Designing a minibinder against a Tessaracoccus DUF3052 protein

A proline, the residue whose side chain closes back onto its own backbone, sat in a helix at the site we studied, with a phenylalanine in the neighbouring loop and a strand close by. The target was a DUF3052 domain-containing protein from Tessaracoccus, possibly just one domain of it. All the structures and binding outcomes that follow came from computation, and none from experiment.

The target's sequence was: MGLALGQVVQELGWDEDVDDALRDDIMDIIDAEMIEEPLEAVDVVVLWWRDEDGDVADGLVDAMTDLSGKGWIWLLTPKVGRPGFIDPASIAEGVTVAGLSLTSTANCADDWQATRVVRPKGARR

We began with this helical binder of 64 residues: SNEEERISIKQLIFIVQYYINDPEDQIERLAKEGTGEAQRIIEILNTIKSILESIKSILESLLQ

The starting design could not be placed on the target with confidence. It served as the first incumbent, the best design so far, on which each mutant was built and against which it was judged.

The first mutant changed serine 50 to alanine in the binder's second helix, where the serine had no contacts we could trust. Predicted binding stayed about the same. Ala50 made no lasting contact with the target, and although alanine generally suits a helix, the starting design remained the incumbent.

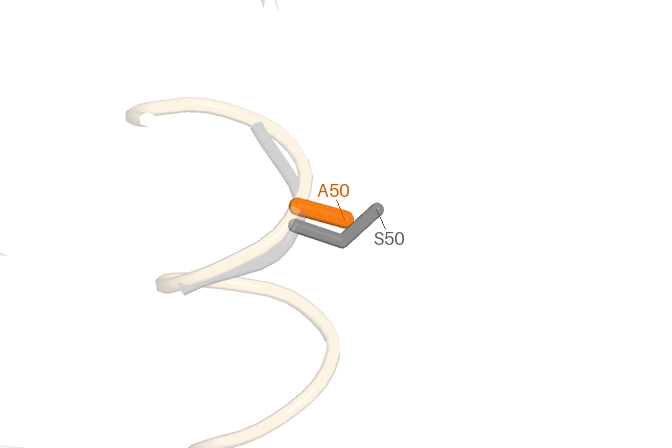
Serine 50 to alanine, with the old side chain gray and the new one orange; target residues, blue in these close-ups, are too distant to appear here. These views use one predicted model apiece and draw its polar contacts as dashes; the text goes by what most predictions agree on, which may be fewer bonds.

Two swaps in the first helix came next, tyrosine 18 to leucine and asparagine 21 to aspartate. Neither original residue had a known partner. Together they were predicted to weaken binding. The mutant also lacked a reliable placement, so we could not separate the loss of an aromatic ring from the gain of a negative charge.

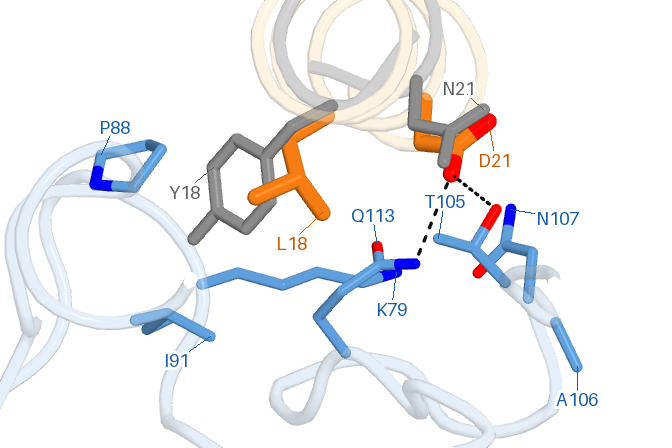
Tyrosine 18 to leucine and asparagine 21 to aspartate, with target residues including Pro88, Thr105, Asn107 and Gln113.

Back in the second helix, we changed leucine 52 to lysine, again with no dependable contacts to start from. This swap was predicted to weaken binding. A greasy side chain had become a charged one, but the complex stayed too uncertain to show why that mattered.

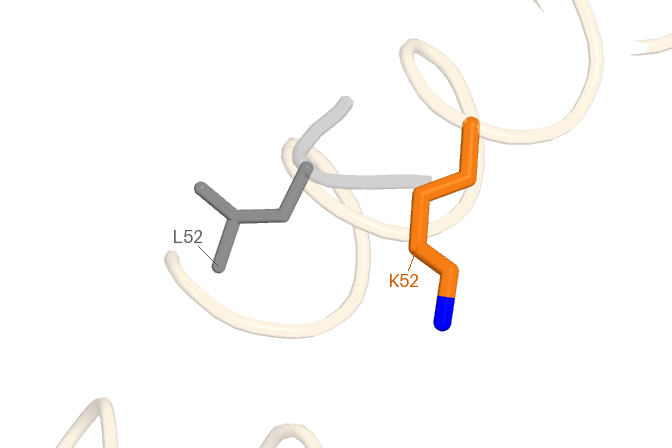
Leucine 52 to lysine, with the old binder laid onto the new pose and no target residue in range.

The next mutant took phenylalanine 14 to tyrosine and tyrosine 18 to glutamine, both in the first helix and both without established contacts. The prediction was for weaker binding. Each swap made its position more polar, but with no trustworthy arrangement of the chains, neither could be singled out.

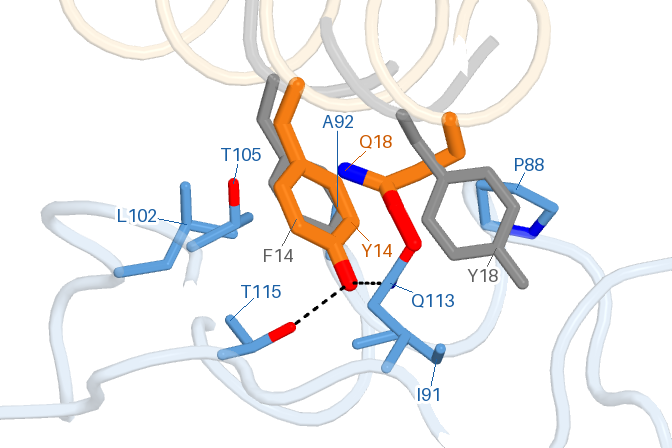
Phenylalanine 14 to tyrosine and tyrosine 18 to glutamine, with target residues including Pro88, Ile91, Ala92 and Leu102.

We then changed phenylalanine 14 to asparagine and aspartate 22 to serine, whose partners in the starting design were likewise unknown. Binding was predicted to change little. Asn14 lay against the target's Ala92 and Leu102, hydrogen bonding to Thr96 and to the backbone of Leu100 and Leu102, while Ser22 held no regular contact. An amide could evidently find partners here, but the pair only matched a poorly placed incumbent and was not kept.

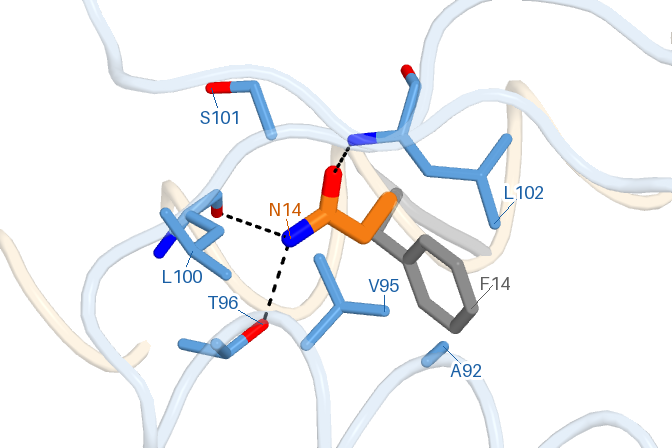
Phenylalanine 14 to asparagine, with the old binder laid onto the new pose, near target Ala92, Thr96, Leu100 and Leu102.

Asparagine 21 to aspartate was then tried alone, still with no defined contacts for the asparagine. It was predicted to weaken binding, and the placement remained uncertain. Aspartate has nearly the same shape, so the likely problem was its charge or the loss of the amide's ability to donate hydrogen bonds.

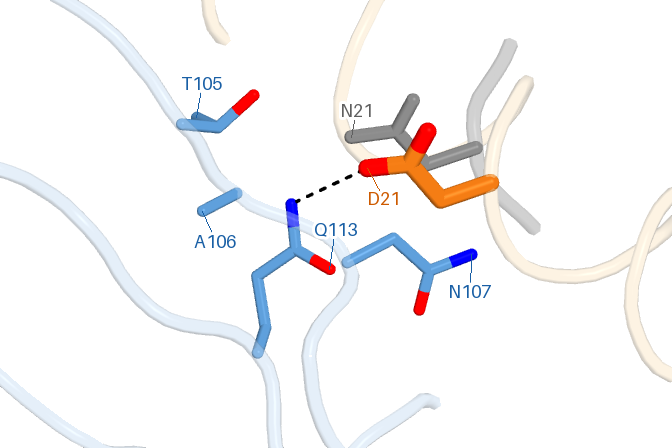
Asparagine 21 to aspartate, beside target Thr105, Ala106, Asn107 and Gln113.

Further along the first helix, we changed proline 23 to isoleucine. The proline had no identifiable partner on the target. This swap was predicted to strengthen binding greatly, and the mutant became the incumbent. Yet Ile23 made no persistent contact itself. Proline lacks the backbone hydrogen that a helix needs for regular bonding, so removing it plausibly steadied the helix and helped its neighbours meet the target, which they now did in a well-defined way.

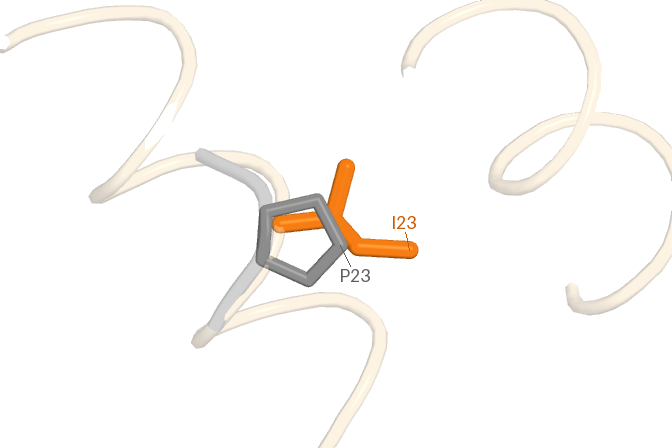
Proline 23 to isoleucine, with no target residue near enough to draw.

On that new background, we changed threonine 47 to valine, at a second-helix position that did not engage the target. Predicted binding hardly moved. Valine, which has a methyl in place of threonine's hydroxyl, also stayed clear of the target, and the swap was dropped.

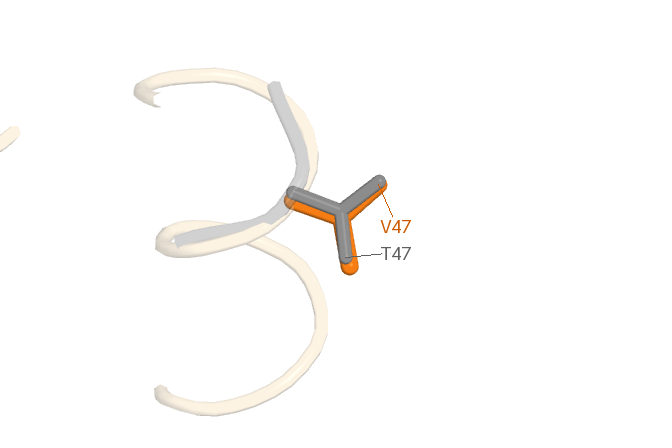
Threonine 47 to valine, with no target residue nearby.

Lysine 10 to glutamate reversed a charge in the first helix, where the lysine just grazed the target's Leu102. The mutant was predicted to bind about as well as the incumbent. Glu10 lost that glancing contact, which apparently had been worth little, and we kept the lysine.

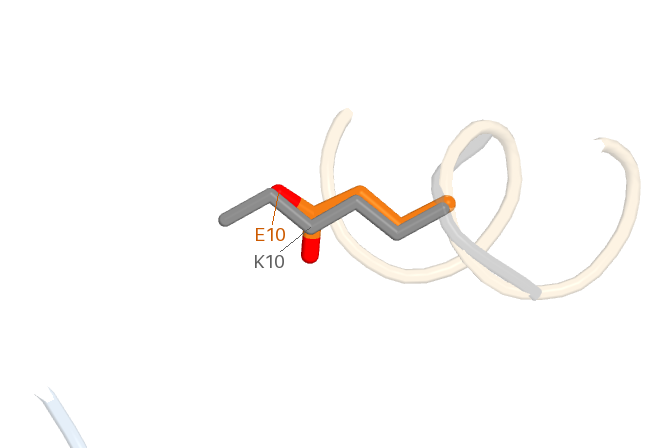
Lysine 10 to glutamate, with no target residue close enough to show.

Next was serine 54 to isoleucine, in the second helix, where the serine had no regular target partner. There was no appreciable change in predicted binding. Isoleucine found no partner either, so its extra hydrophobic surface presumably had nothing on the target to cover. The incumbent stood.

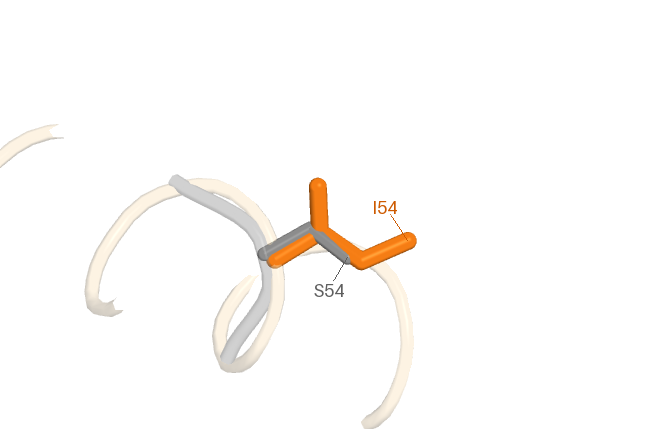
Serine 54 to isoleucine, out of range of the target's residues.

We returned to the first helix with glutamine 17 to histidine and aspartate 22 to methionine. The glutamine had rested on the target's Thr105, and the aspartate on Val80. This pair was predicted to weaken binding severely. The new residues touched those same partners, but the binder's Asn21 lost its hydrogen bond and packing with the target's Gln113, and the binder's Asp25 lost its salt bridge to Arg82. The damage seemed to lie in the surrounding polar contacts.

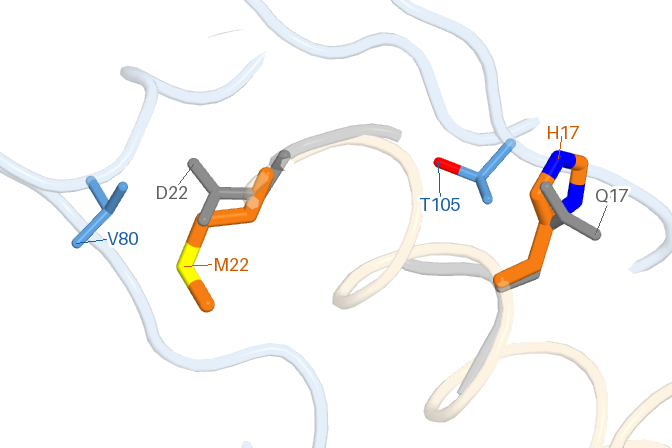
Glutamine 17 to histidine and aspartate 22 to methionine, with target Val80 and Thr105.

Glutamine 17 to histidine was then made alone, replacing only the side chain on Thr105. It was predicted to weaken binding, though less than the pair had. His17 still met Thr105, and Asn21 again lost its hold on the target's Gln113. Perhaps the rigid ring displaced this neighbour a helical turn away. The comparison suggested that methionine had added to the harm, possibly through the lost salt bridge, although it was never tested alone.

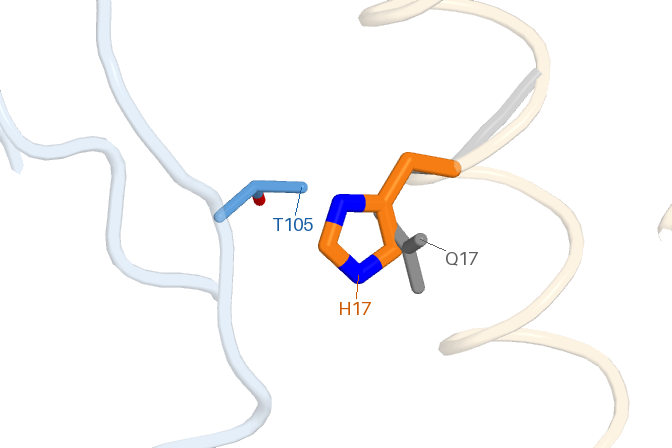
Glutamine 17 to histidine, next to target Thr105.

We next changed tyrosine 18 to threonine. In the incumbent, this tyrosine lay against the target's Phe85, Pro88 and Gln113. Predicted binding weakened sharply, and the binder no longer had a reliable placement. Aromatic rings pack well against proline and phenylalanine, and short, branched threonine probably could not span that surface. The earlier pairs carrying leucine or glutamine here were consistent with a need for the ring.

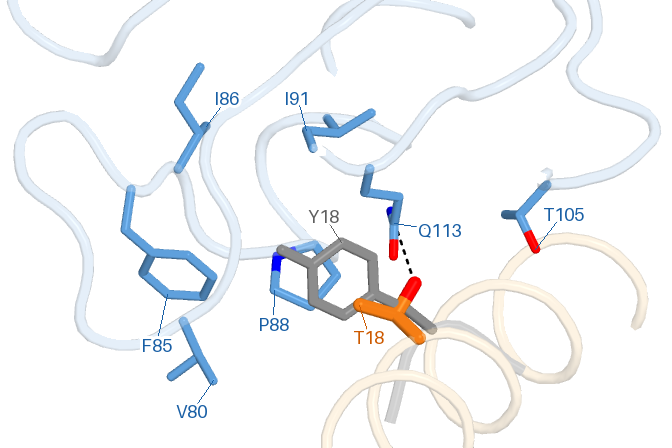
Tyrosine 18 to threonine, with target residues including Phe85, Pro88 and Gln113.

Phenylalanine 14 to isoleucine altered a residue nestled between the target's helix and strands, against Pro88, Ile91, Ala92, Leu102, Thr105 and Thr115. The swap was predicted to weaken binding greatly. Ile14 touched only the stretch from Leu102 to Thr105, leaving the target's helix behind. Farther away, the binder's Asp25 stopped packing against Lys79, and its Arg29 lost both a hydrogen bond to the backbone of Asp110 and a like-charge approach to Lys79. Being hydrophobic was apparently not enough; this arrangement seemed to need the ring's breadth.

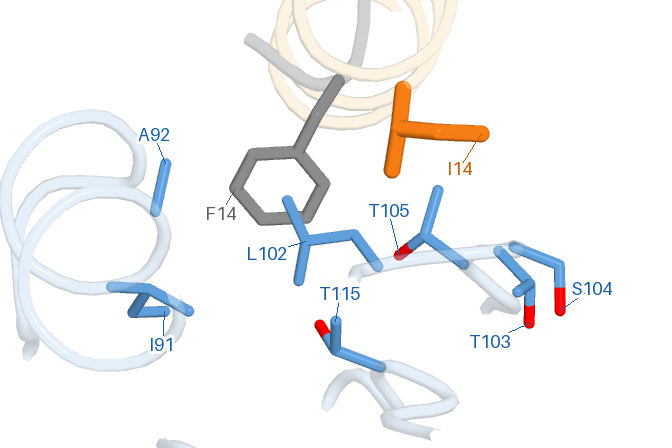
Phenylalanine 14 to isoleucine, with target residues including Ile91, Ala92, Leu102 and Thr105.

In the binder's connecting loop we changed threonine 35 to serine, at a position with no sustained target contact. Binding was predicted to stay much as it was. Serine made no such contact either, so the missing methyl probably mattered little, and the incumbent was retained.

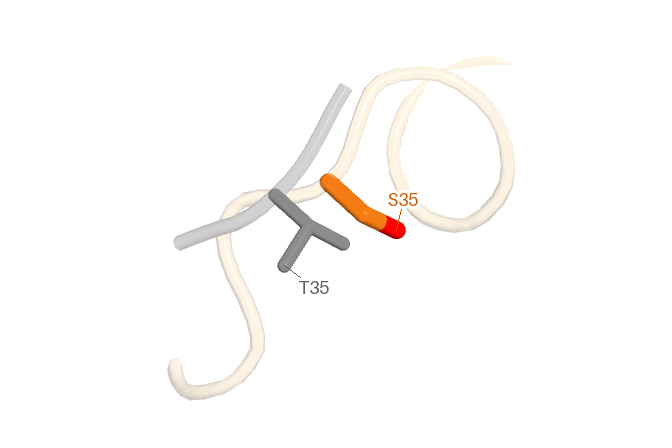
Threonine 35 to serine, with no target residue within range.

Another mutant combined phenylalanine 14 to isoleucine with isoleucine 15 to methionine. The phenylalanine had bridged the target's helix and strands, while Ile15 had leaned on Pro88 and Ala89. The prediction was for much weaker binding, and no dependable complex emerged. Since the swap at 14 had been very costly alone, we could say only that flexible methionine did not rescue it.

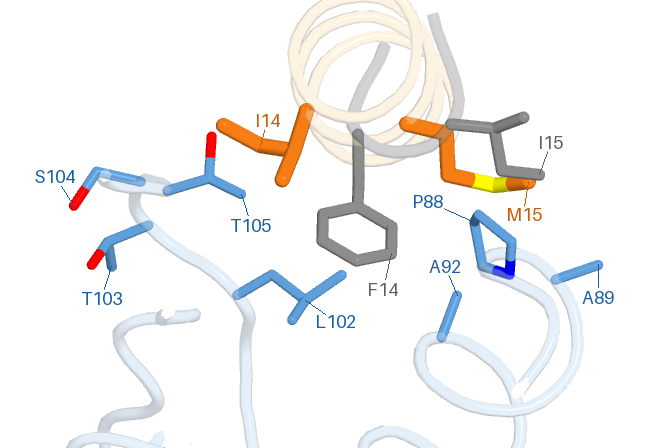
Phenylalanine 14 to isoleucine and isoleucine 15 to methionine, with target residues including Pro88, Ala89, Ala92 and Leu102.

We then changed serine 8 to lysine in the first helix and leucine 52 to lysine in the second. Neither original residue was in regular contact with the target. The pair was predicted to strengthen binding and became the incumbent. Neither lysine settled against the target, so contacts did not explain the gain. Added positive charge might have suited the acidic binder or its acidic target. Lysine 52 alone had hurt the starting design, but the background was now different, and neither swap could be given the credit.

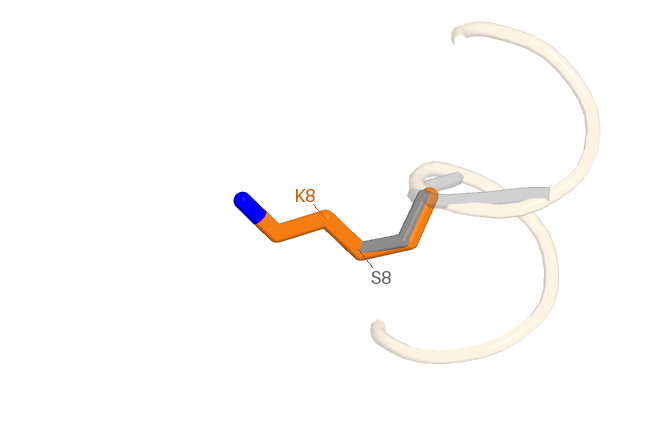
Serine 8 to lysine, with no target residue close enough to draw.

Lysine 10 to glutamate was repeated on this incumbent, where the lysine still brushed the target's Leu102. Once more, predicted binding was essentially unchanged. Glu10 had no lasting partner, suggesting that this edge position tolerated either charge. The swap was not carried forward.

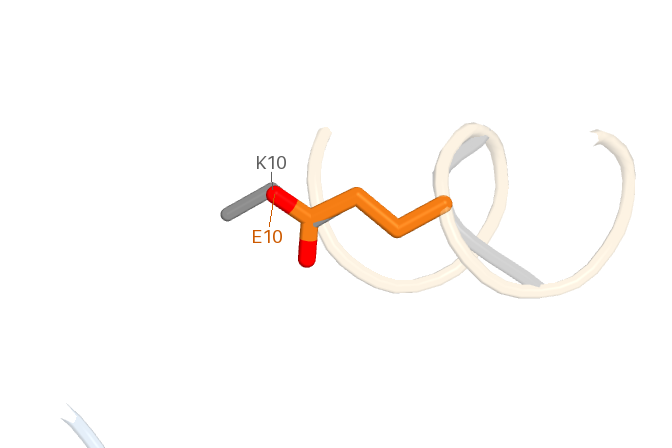
Lysine 10 to glutamate on the updated binder, with no target residue in range.

We also changed phenylalanine 14 to lysine and asparagine 21 to glutamate. The phenylalanine had occupied its patch between Pro88 and Leu102. The asparagine had hydrogen bonded to the target's Thr105 backbone and to Gln113, against which it also packed, while its own backbone bonded to Asn107. These swaps were predicted to weaken binding drastically, and the binder's placement became uncertain. A charge in a largely nonpolar patch and the loss of an amide donor were both plausible causes, and could not be separated.

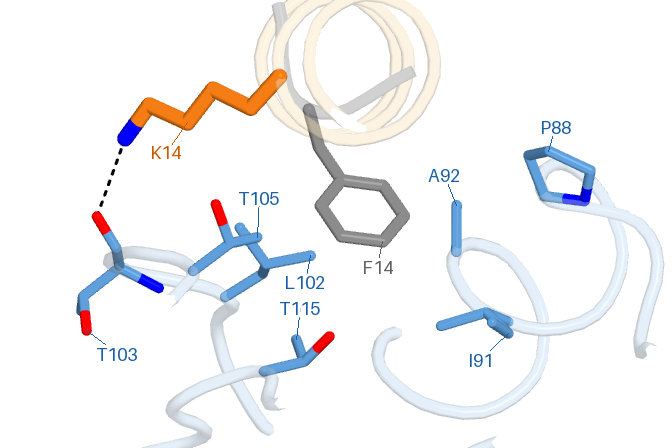
Phenylalanine 14 to lysine, with target residues including Pro88, Ile91, Ala92 and Leu102.

The best design overall therefore carried proline 23 to isoleucine, serine 8 to lysine and leucine 52 to lysine. It was predicted to bind far more strongly than the starting design, with a confidently modelled interface.

Its sequence was: SNEEERIKIKQLIFIVQYYINDIEDQIERLAKEGTGEAQRIIEILNTIKSIKESIKSILESLLQ

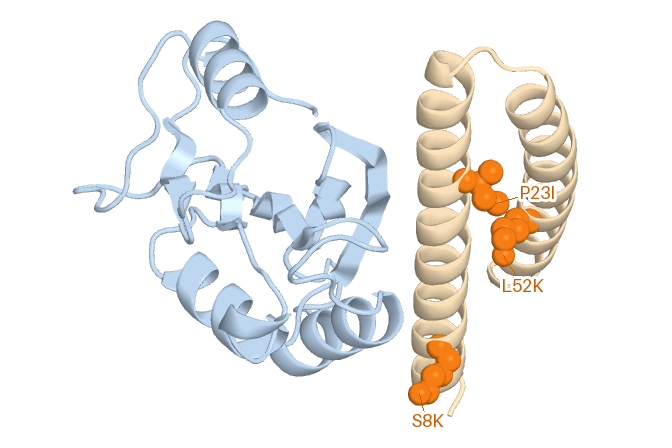
The final complex, with the target pale blue, the binder pale orange and the side chains that differ from the start as orange spheres.

What did this target want? The predictions favored an unbroken binder helix presenting two aromatic rings: Phe14 between the target's Pro88, Ile91, Ala92 and Leu102, and Tyr18 against Phe85 and Pro88. Beside them, they favored a neutral amide, Asn21, bonded to the target's Thr105 backbone and Gln113, with glutamine rather than histidine at 17. Asp22 lay on the target's Val80, and Asp25 formed salt bridges with Lys79 and Arg82. The binder's Gln11 bonded to Thr96, and its Ile15 and Tyr19 added packing on Pro88, though these were not tested individually. Nor was its Arg29, which remained near the like charge of the target's Arg82.

The predictions argued against giving up either ring in this arrangement, placing an acid at 21, or keeping proline at 23. The swaps that were kept all lay outside the contact surface, so the favored course was to preserve the aromatic and polar face and improve the scaffold that presented it.